# Side-chain changes in a minibinder against an Acaryochloris DUF4327 protein

Target sequence: MTPAVLHPMGKLQRQVQSLVNSQKLKPTDSLWKVGLLFPDKWSYLKDELIDFEFSMQDPIASFLEVETWEDE

Starting binder sequence: SLYMERAVRELIRRAERGESSREIIRELIREIRRYMLMVNPRNREIAELFEEALRILASAGISEEERRSTLISIAHQLLDFVKVVRSQ

The target was a DUF4327 domain-containing protein from Acaryochloris, or possibly one domain of it. The site comprised Trp32, Lys33, Gly35, Leu36, Trp42 and Lys46 in helices, with Asp29, Ser30, Pro39, Asp40 and Gln57 in loops.

The 88-residue minibinder met this surface with helices 3 and 4. At the start, its contacts came from Ile46, Leu49 and Phe50 on helix 3, and from Thr70, Ser73, Ile74, Gln77, Asp80, Phe81 and Val84 on helix 4.

All structures and binding outcomes here came from computational prediction, not measurement. Each design was built on the incumbent, meaning the best design up to that point, and compared with it.

## Q77K

Q77K was predicted to impair binding. Gln77, on binder helix 4, had hydrogen-bonded to the backbone of target Gly35 and rested against Gly35 and Trp42. With lysine there, the binder could not be placed reliably on the target. A positive charge may have been costly to bury in these largely nonpolar surroundings. The starting design remained the incumbent.

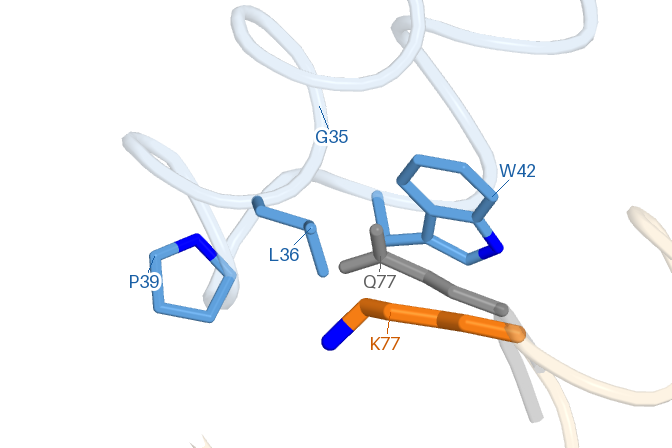
Q77K is shown with the old side chain in gray, the new one in orange, and target Gly35, Leu36, Pro39 and Trp42 in blue. Each close-up shows one of several predicted models, with close polar atoms joined by dashes; the text follows the consensus of the predictions, so the two can differ.

## F81M

With F81M, predicted affinity fell, and the change was dropped. Binder Phe81, a turn further along helix 4, had lain against target Trp32. The methionine variant gave no dependable model of the complex. Methionine is hydrophobic but flexible, so the result suggested that a flat, rigid ring was the better partner for the tryptophan.

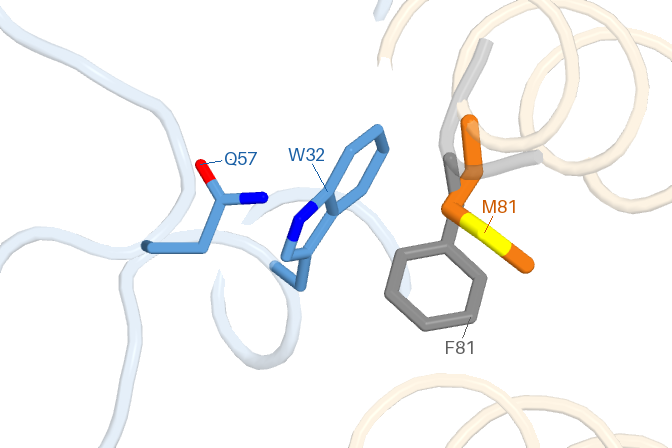
F81M is shown beside target Trp32 and Gln57.

## T70I

T70I left predicted affinity about the same. Both threonine and isoleucine at this helix 4 position touched target Pro39. Exchanging a hydroxyl for more hydrocarbon brought no new partner within reach, and the incumbent kept Thr70.

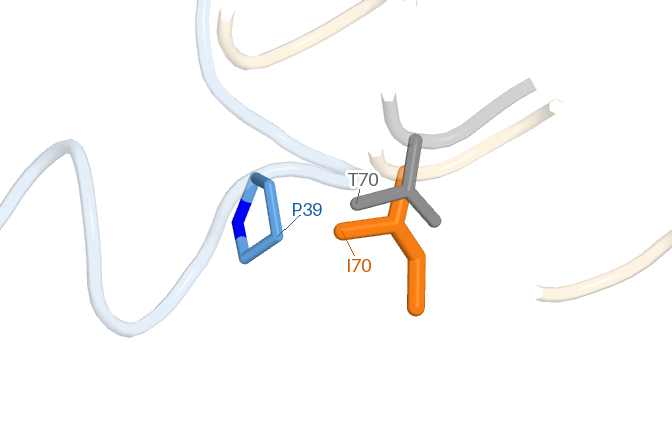
T70I is shown next to target Pro39.

## Q77I

Q77I was predicted to boost binding greatly. The binder gave up the glutamine's hydrogen bond to the backbone of target Gly35, while Ile77 kept the contact with target Trp42 and also nestled against Trp32, Leu36 and Pro39. A branched hydrocarbon apparently suited this nonpolar cluster much better than a polar amide or a charged lysine.

Neighboring contacts shifted too. Binder Val84 reached target Trp32 as binder Phe50 lost touch with it. At target Pro39, binder Thr70 lost its contact and Ser73 its hydrogen bond to the backbone. The hydrophobic fit seemed to outweigh these losses, and Q77I became the incumbent.

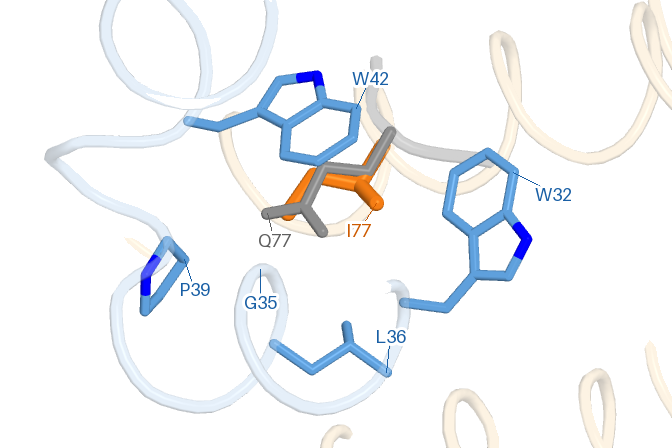
Q77I is shown among target Trp32, Gly35, Leu36, Pro39 and Trp42.

## I46E

After I46E, the modelled interaction was about as strong as before. Like the isoleucine it replaced on helix 3, Glu46 leaned on target Trp32, and it also touched and hydrogen-bonded to target Gln57. Binder Gln88 gained a hydrogen bond to the same glutamine, while binder Ile74 lost contact with target Pro39. The new bonds may only have repaid the lost packing and the cost of drawing a carboxylate out of water. The incumbent was unchanged.

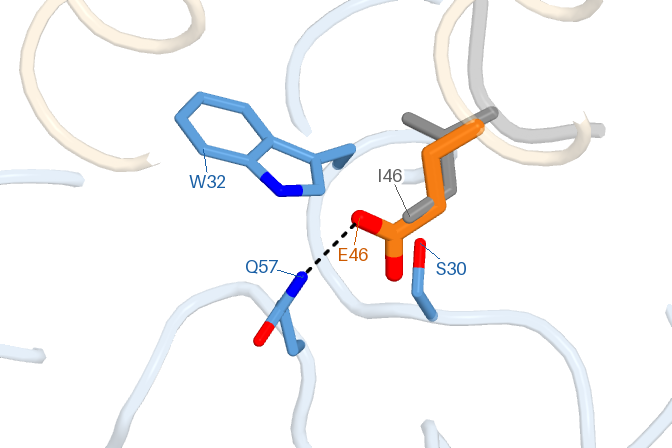
I46E is shown with target Ser30, Trp32 and Gln57.

## S73F + D80I + F81S

The design with S73F + D80I + F81S was predicted to bind far more weakly and was set aside. On binder helix 4, Ser73 had touched target Pro39, and Phe81 target Trp32. Binder Asp80 had contacted both target tryptophans, hydrogen-bonded to Trp42 and formed a salt bridge with target Lys46.

No trustworthy complex emerged. Isoleucine cannot make the aspartate's polar bonds, serine offers little of a ring's surface, and phenylalanine at 73 adds considerable bulk, but their separate effects were unknown.

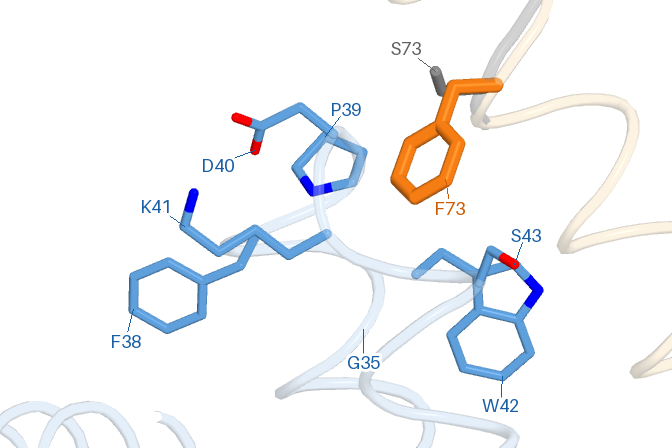
S73F is shown laid onto the earlier design's pose, near target Gly35, Phe38, Pro39, Asp40 and Trp42.

## F50T

F50T was predicted to diminish binding. On helix 3, Phe50 had pressed against target Leu36, which the shorter threonine only grazed. Binder Ile74 also lost contact with Leu36, and binder Arg42 lost its hydrogen bond to the backbone of target Gln57. The large side chain probably both covered the leucine and helped seat the rest of the binder. Phe50 was retained.

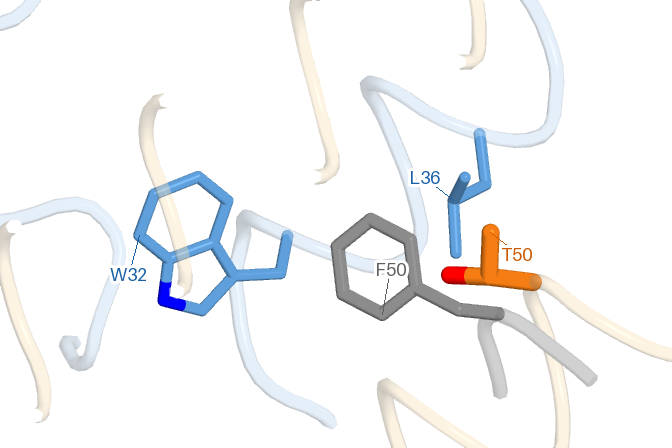
F50T is shown beside target Trp32 and Leu36.

## F81N

Predicted affinity fell sharply with F81N. A small polar amide replaced the binder ring that had met target Trp32, and the binder's position became uncertain. Together with the methionine result, this pointed to a preference for a broad aromatic surface at position 81. The Q77I design stayed the incumbent.

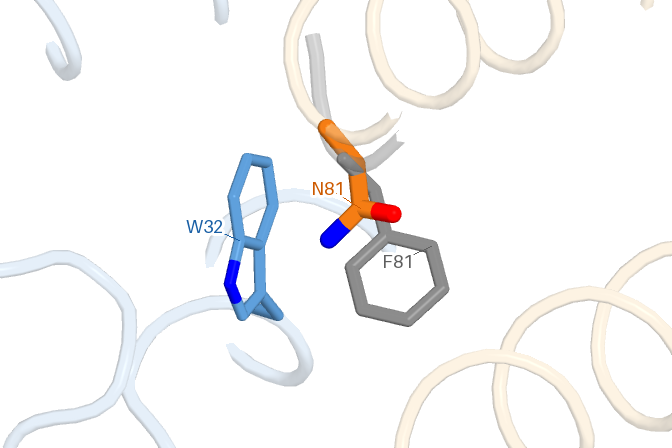
F81N is shown next to target Trp32.

## F50K + I77F + F81V

F50K + I77F + F81V made the modelled interaction much weaker, and none of the changes was kept. In the incumbent, Phe50 covered target Leu36, Ile77 sat in the nonpolar cluster, and Phe81 met target Trp32. The variant had no reliable placement from which to read new contacts. A charge near the leucine, crowding at 77 and the missing ring at 81 were all plausible causes.

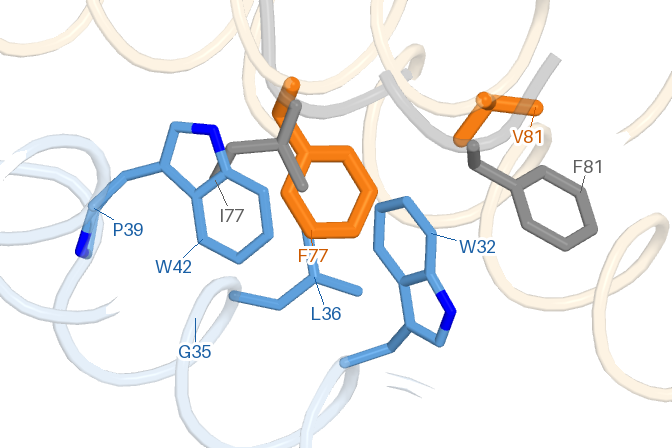
I77F + F81V is shown with target Trp32, Gly35, Leu36, Pro39 and Trp42.

## Q88Y

Q88Y was predicted to impair binding and was not adopted. Gln88, in the loop at the binder's C-terminus, had only brushed target Gln57. Tyrosine found no lasting partner, and binder Ile74 lost contact with target Pro39. These small differences did not clearly explain the result.

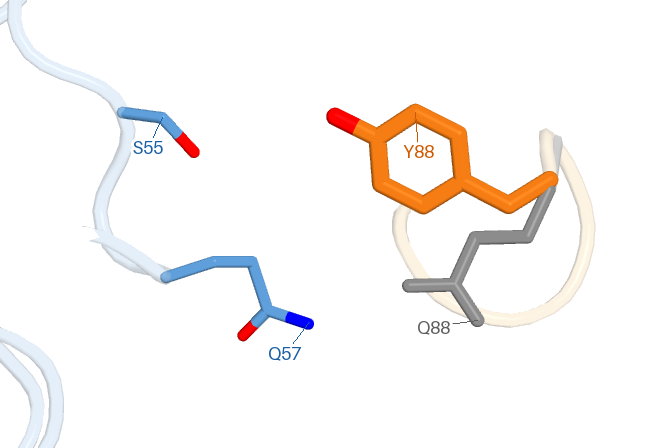
Q88Y is shown near target Ser55 and Gln57.

## F50L + S73D + F81L

With F50L + S73D + F81L, predicted affinity fell steeply, so the incumbent stood. The original binder residues had contacted target Leu36, Pro39 and Trp32, respectively, whereas the variant could not be positioned with confidence. The leucines kept the hydrophobic character but may have lacked the shape of the rings. Asp73 might also have been repelled by nearby target Asp40, although this design could not separate those explanations.

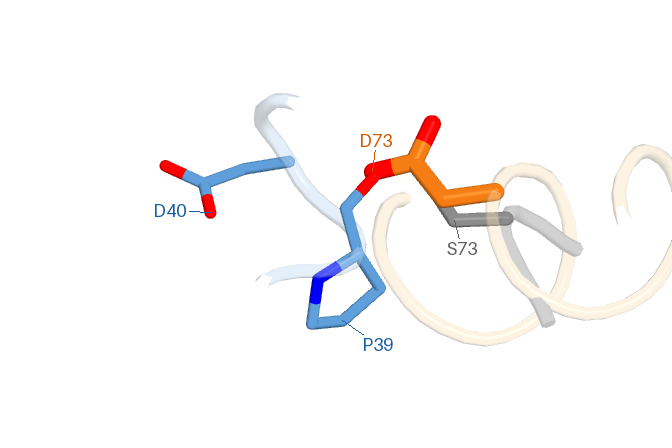
S73D is shown beside target Pro39 and Asp40.

## I46L + F50M + V84Q

I46L + F50M + V84Q was predicted to diminish binding greatly and was discarded. Binder Ile46 and Val84 had both touched target Trp32, with binder Phe50 on target Leu36. No convincing arrangement of the complex was found for the variant. The changes at 46 and 50 were chemically mild, but reshaping both side chains while putting a polar one at 84 may have loosened the packing on both binder helices at once.

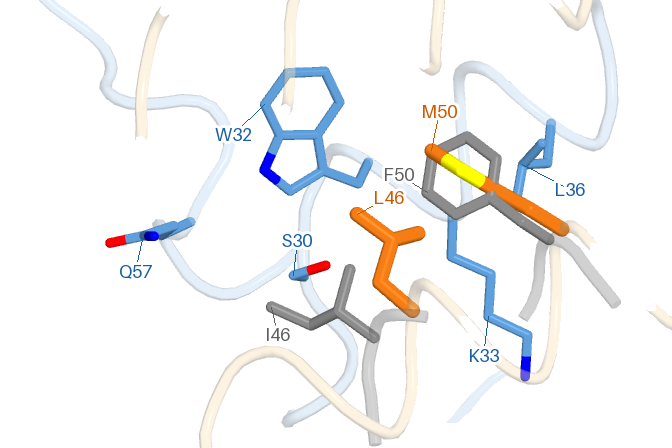
I46L + F50M is shown with target Ser30, Trp32, Lys33, Leu36 and Gln57.

## I46E + L49Y + S59G

The design with I46E + L49Y + S59G was predicted to bind more tightly. All three changes lay on helix 3. Leu49 had touched only target Lys33, whereas Tyr49 spread across target Asp29, Trp32 and Lys33 and hydrogen-bonded to Asp29 and the backbone of Ser30. Binder Glu46 kept the isoleucine's contact with target Trp32, added one with Ser30, and hydrogen-bonded to Ser30 and Gln57. Position 59 had no persistent target contact as either serine or glycine.

Elsewhere, binder Ala53 reached target Leu36, and binder Gln88 hydrogen-bonded to target Gln57. Tyrosine, with a ring for packing and a hydroxyl for polar partners, seemed a likely contributor, since I46E alone had made little difference. This design did not isolate it, however. All three changes joined Q77I in the new incumbent.

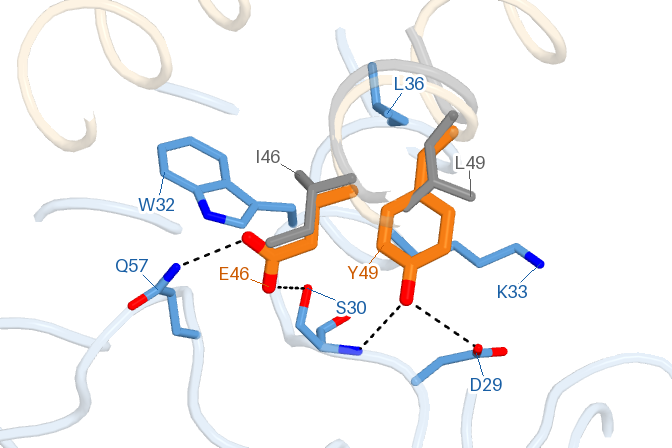
I46E + L49Y is shown among target Asp29, Ser30, Trp32, Lys33, Leu36 and Gln57.

## F50I + A53Y + S73F

The modelled interaction got much weaker with F50I + A53Y + S73F. Binder Phe50 and Ala53 had shared target Leu36, and binder Ser73 had rested on target Pro39. The variant's placement was too uncertain to assign contacts. Large rings at two formerly small positions may have held the surfaces apart, and the loss of Phe50 may have added to the effect. As before, S73F came with other changes and could not be blamed alone. The incumbent was kept.

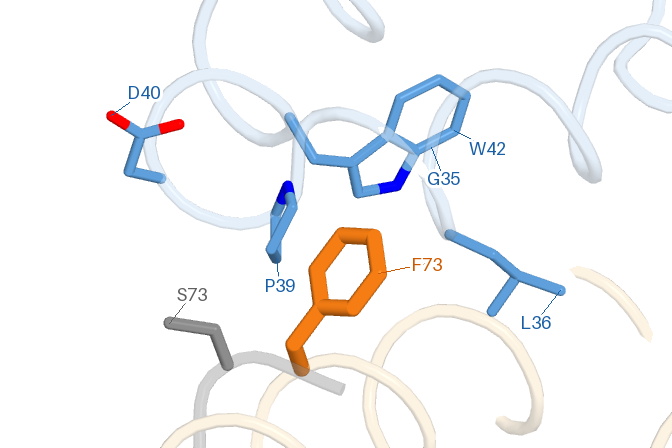
S73F is shown near target Gly35, Leu36, Pro39, Asp40 and Trp42.

## Y49E + G59S + V84Y

Predicted affinity fell with Y49E + G59S + V84Y. Glu49 touched target Lys33 and formed a salt bridge with it, but lacked the tyrosine's contacts with Asp29, Ser30 and Trp32. Binder Tyr84 kept the valine's contact with target Trp32 and added packing and a hydrogen bond at Gln57, while binder Ser59 stayed off the interface.

Binder Glu46 also stopped packing against target Ser30, and binder Gln88 lost its bond to target Gln57. The new interactions apparently did not make up for those removed, and the changes were dropped.

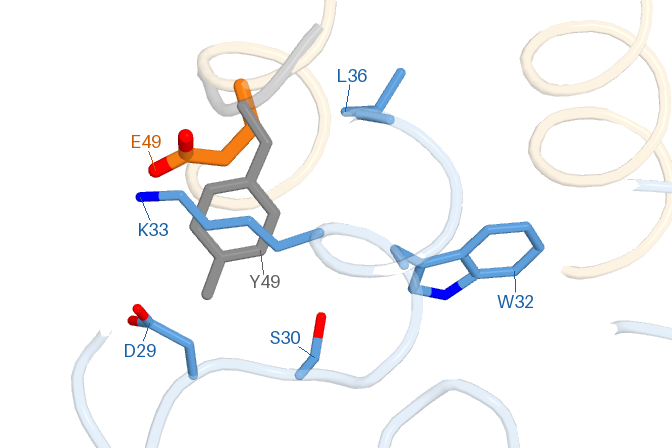
Y49E is shown with target Asp29, Ser30, Trp32, Lys33 and Leu36.

## L37G

L37G had no appreciable effect on predicted binding. Neither leucine nor glycine at this helix 2 position made a stable contact with the target, although binder Glu46 gained packing against target Gln57. Glycine tends to destabilize helices, so the result did not establish that the change was harmless to the binder's fold. The incumbent kept Leu37.

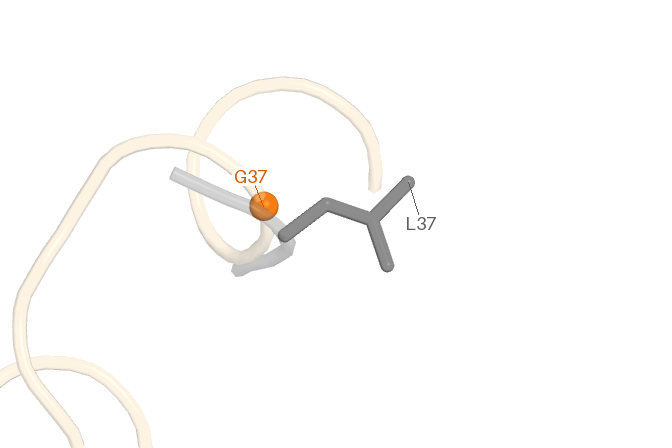
L37G is shown with no target residue close enough to be drawn.

## A75M

The A75M design was predicted to bind about as tightly as the incumbent. Although position 75 lay on helix 4 beside interface residues, neither alanine nor methionine engaged the target, probably because the side chain pointed elsewhere. Binder Ile74 lost contact with target Pro39 at no evident cost. The change was not carried forward.

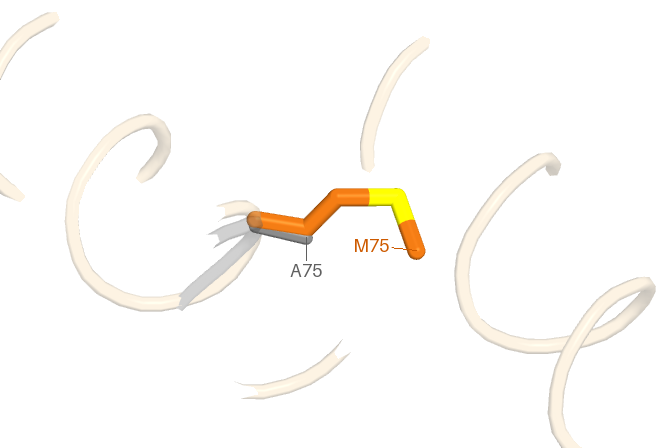
A75M is shown without target residues, none being near enough to draw.

## A7V + R9E + Y49E

A7V + R9E + Y49E was predicted to impair binding, leaving the incumbent in place. Positions 7 and 9, on binder helix 1, had no sustained target contact before or after. Glu49 again exchanged the tyrosine's wider network for packing and a salt bridge at target Lys33, and binder Ala53 lost touch with target Leu36. Y49E was the likeliest cause, though indirect effects from helix 1 could not be excluded.

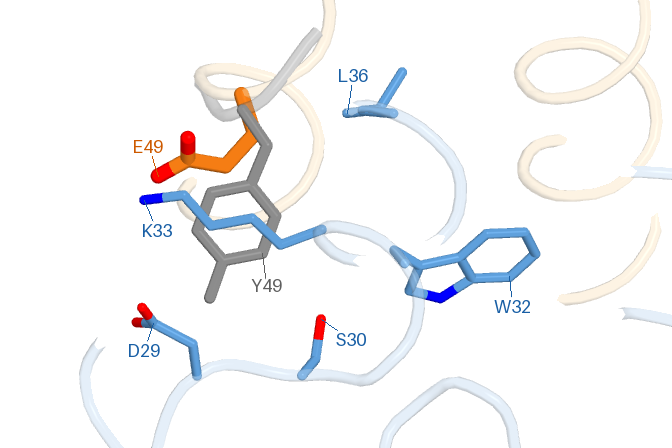
Y49E is shown beside target Asp29, Ser30, Trp32, Lys33 and Leu36.

## Y49G

With Y49G, the design was predicted to bind more weakly. The tyrosine's contacts with target Asp29, Ser30, Trp32 and Lys33 disappeared, and glycine made only a glancing contact with Leu36. Binder Glu46 and Ala53 also lost their packing against target Ser30 and Leu36, respectively. This single change supported a contribution from Tyr49 itself, although glycine may also have loosened helix 3. Tyr49 was retained.

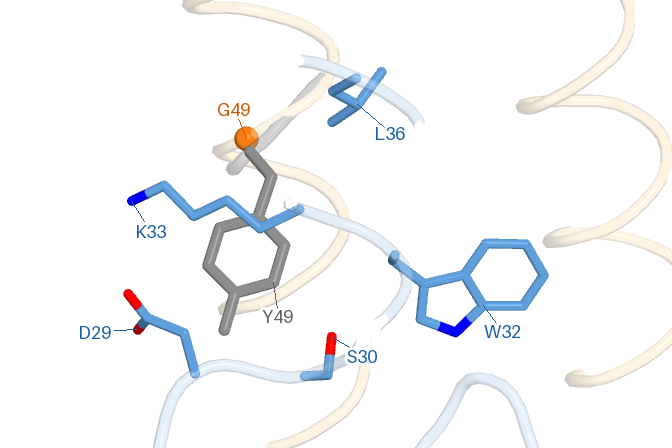
Y49G is shown near target Asp29, Ser30, Trp32, Lys33 and Leu36.

## Final design: I46E + L49Y + S59G + Q77I

The best design overall carried I46E + L49Y + S59G + Q77I. It was predicted to bind far more tightly than the starting binder, and its interface was modelled with confidence.

Final binder sequence: SLYMERAVRELIRRAERGESSREIIRELIREIRRYMLMVNPRNREEAEYFEEALRILAGAGISEEERRSTLISIAHILLDFVKVVRSQ

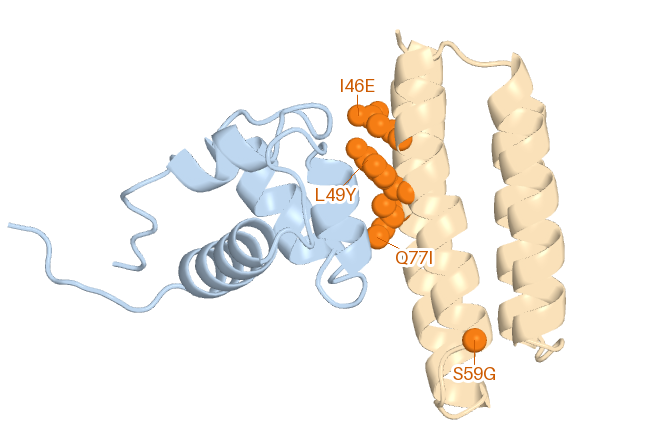
The whole final complex is shown with the target in pale blue, the binder in pale orange, and side chains that differ from the start as orange spheres.

## What the target wanted from a binder

The predictions favored a closely fitted hydrophobic center over target Trp32, Leu36, Pro39 and Trp42. Binder position 77 touched all of them and did best with branched, nonpolar isoleucine. Phenylalanine was preferred at 81, against target Trp32, and at 50, against target Leu36. Binder Ala53, Ser73, Ile74 and Val84 completed the packing with smaller side chains.

Around that center, the predictions favored side chains that could both pack and form hydrogen bonds. The clearest was binder Tyr49, which lay against target Trp32 and Lys33 while bonding to Asp29 and Ser30. Binder Glu46 bonded to target Ser30 and Gln57, though it brought no predicted gain alone, and binder Arg42, Asn43 and Gln88 also bonded to Gln57. Binder Asp80 paired with target Trp42 and Lys46, but was never changed by itself.

The predictions argued against lysine or glutamine at binder position 77, against giving up the rings at 49, 50 or 81, and against tyrosine at 88. Bulky residues at 53 and 73 were suspect, though only on the evidence of combined changes. Single changes away from the interface offered no predicted benefit. The favored binder covered the nonpolar center with well-matched hydrophobic side chains and made its hydrogen bonds around the edge.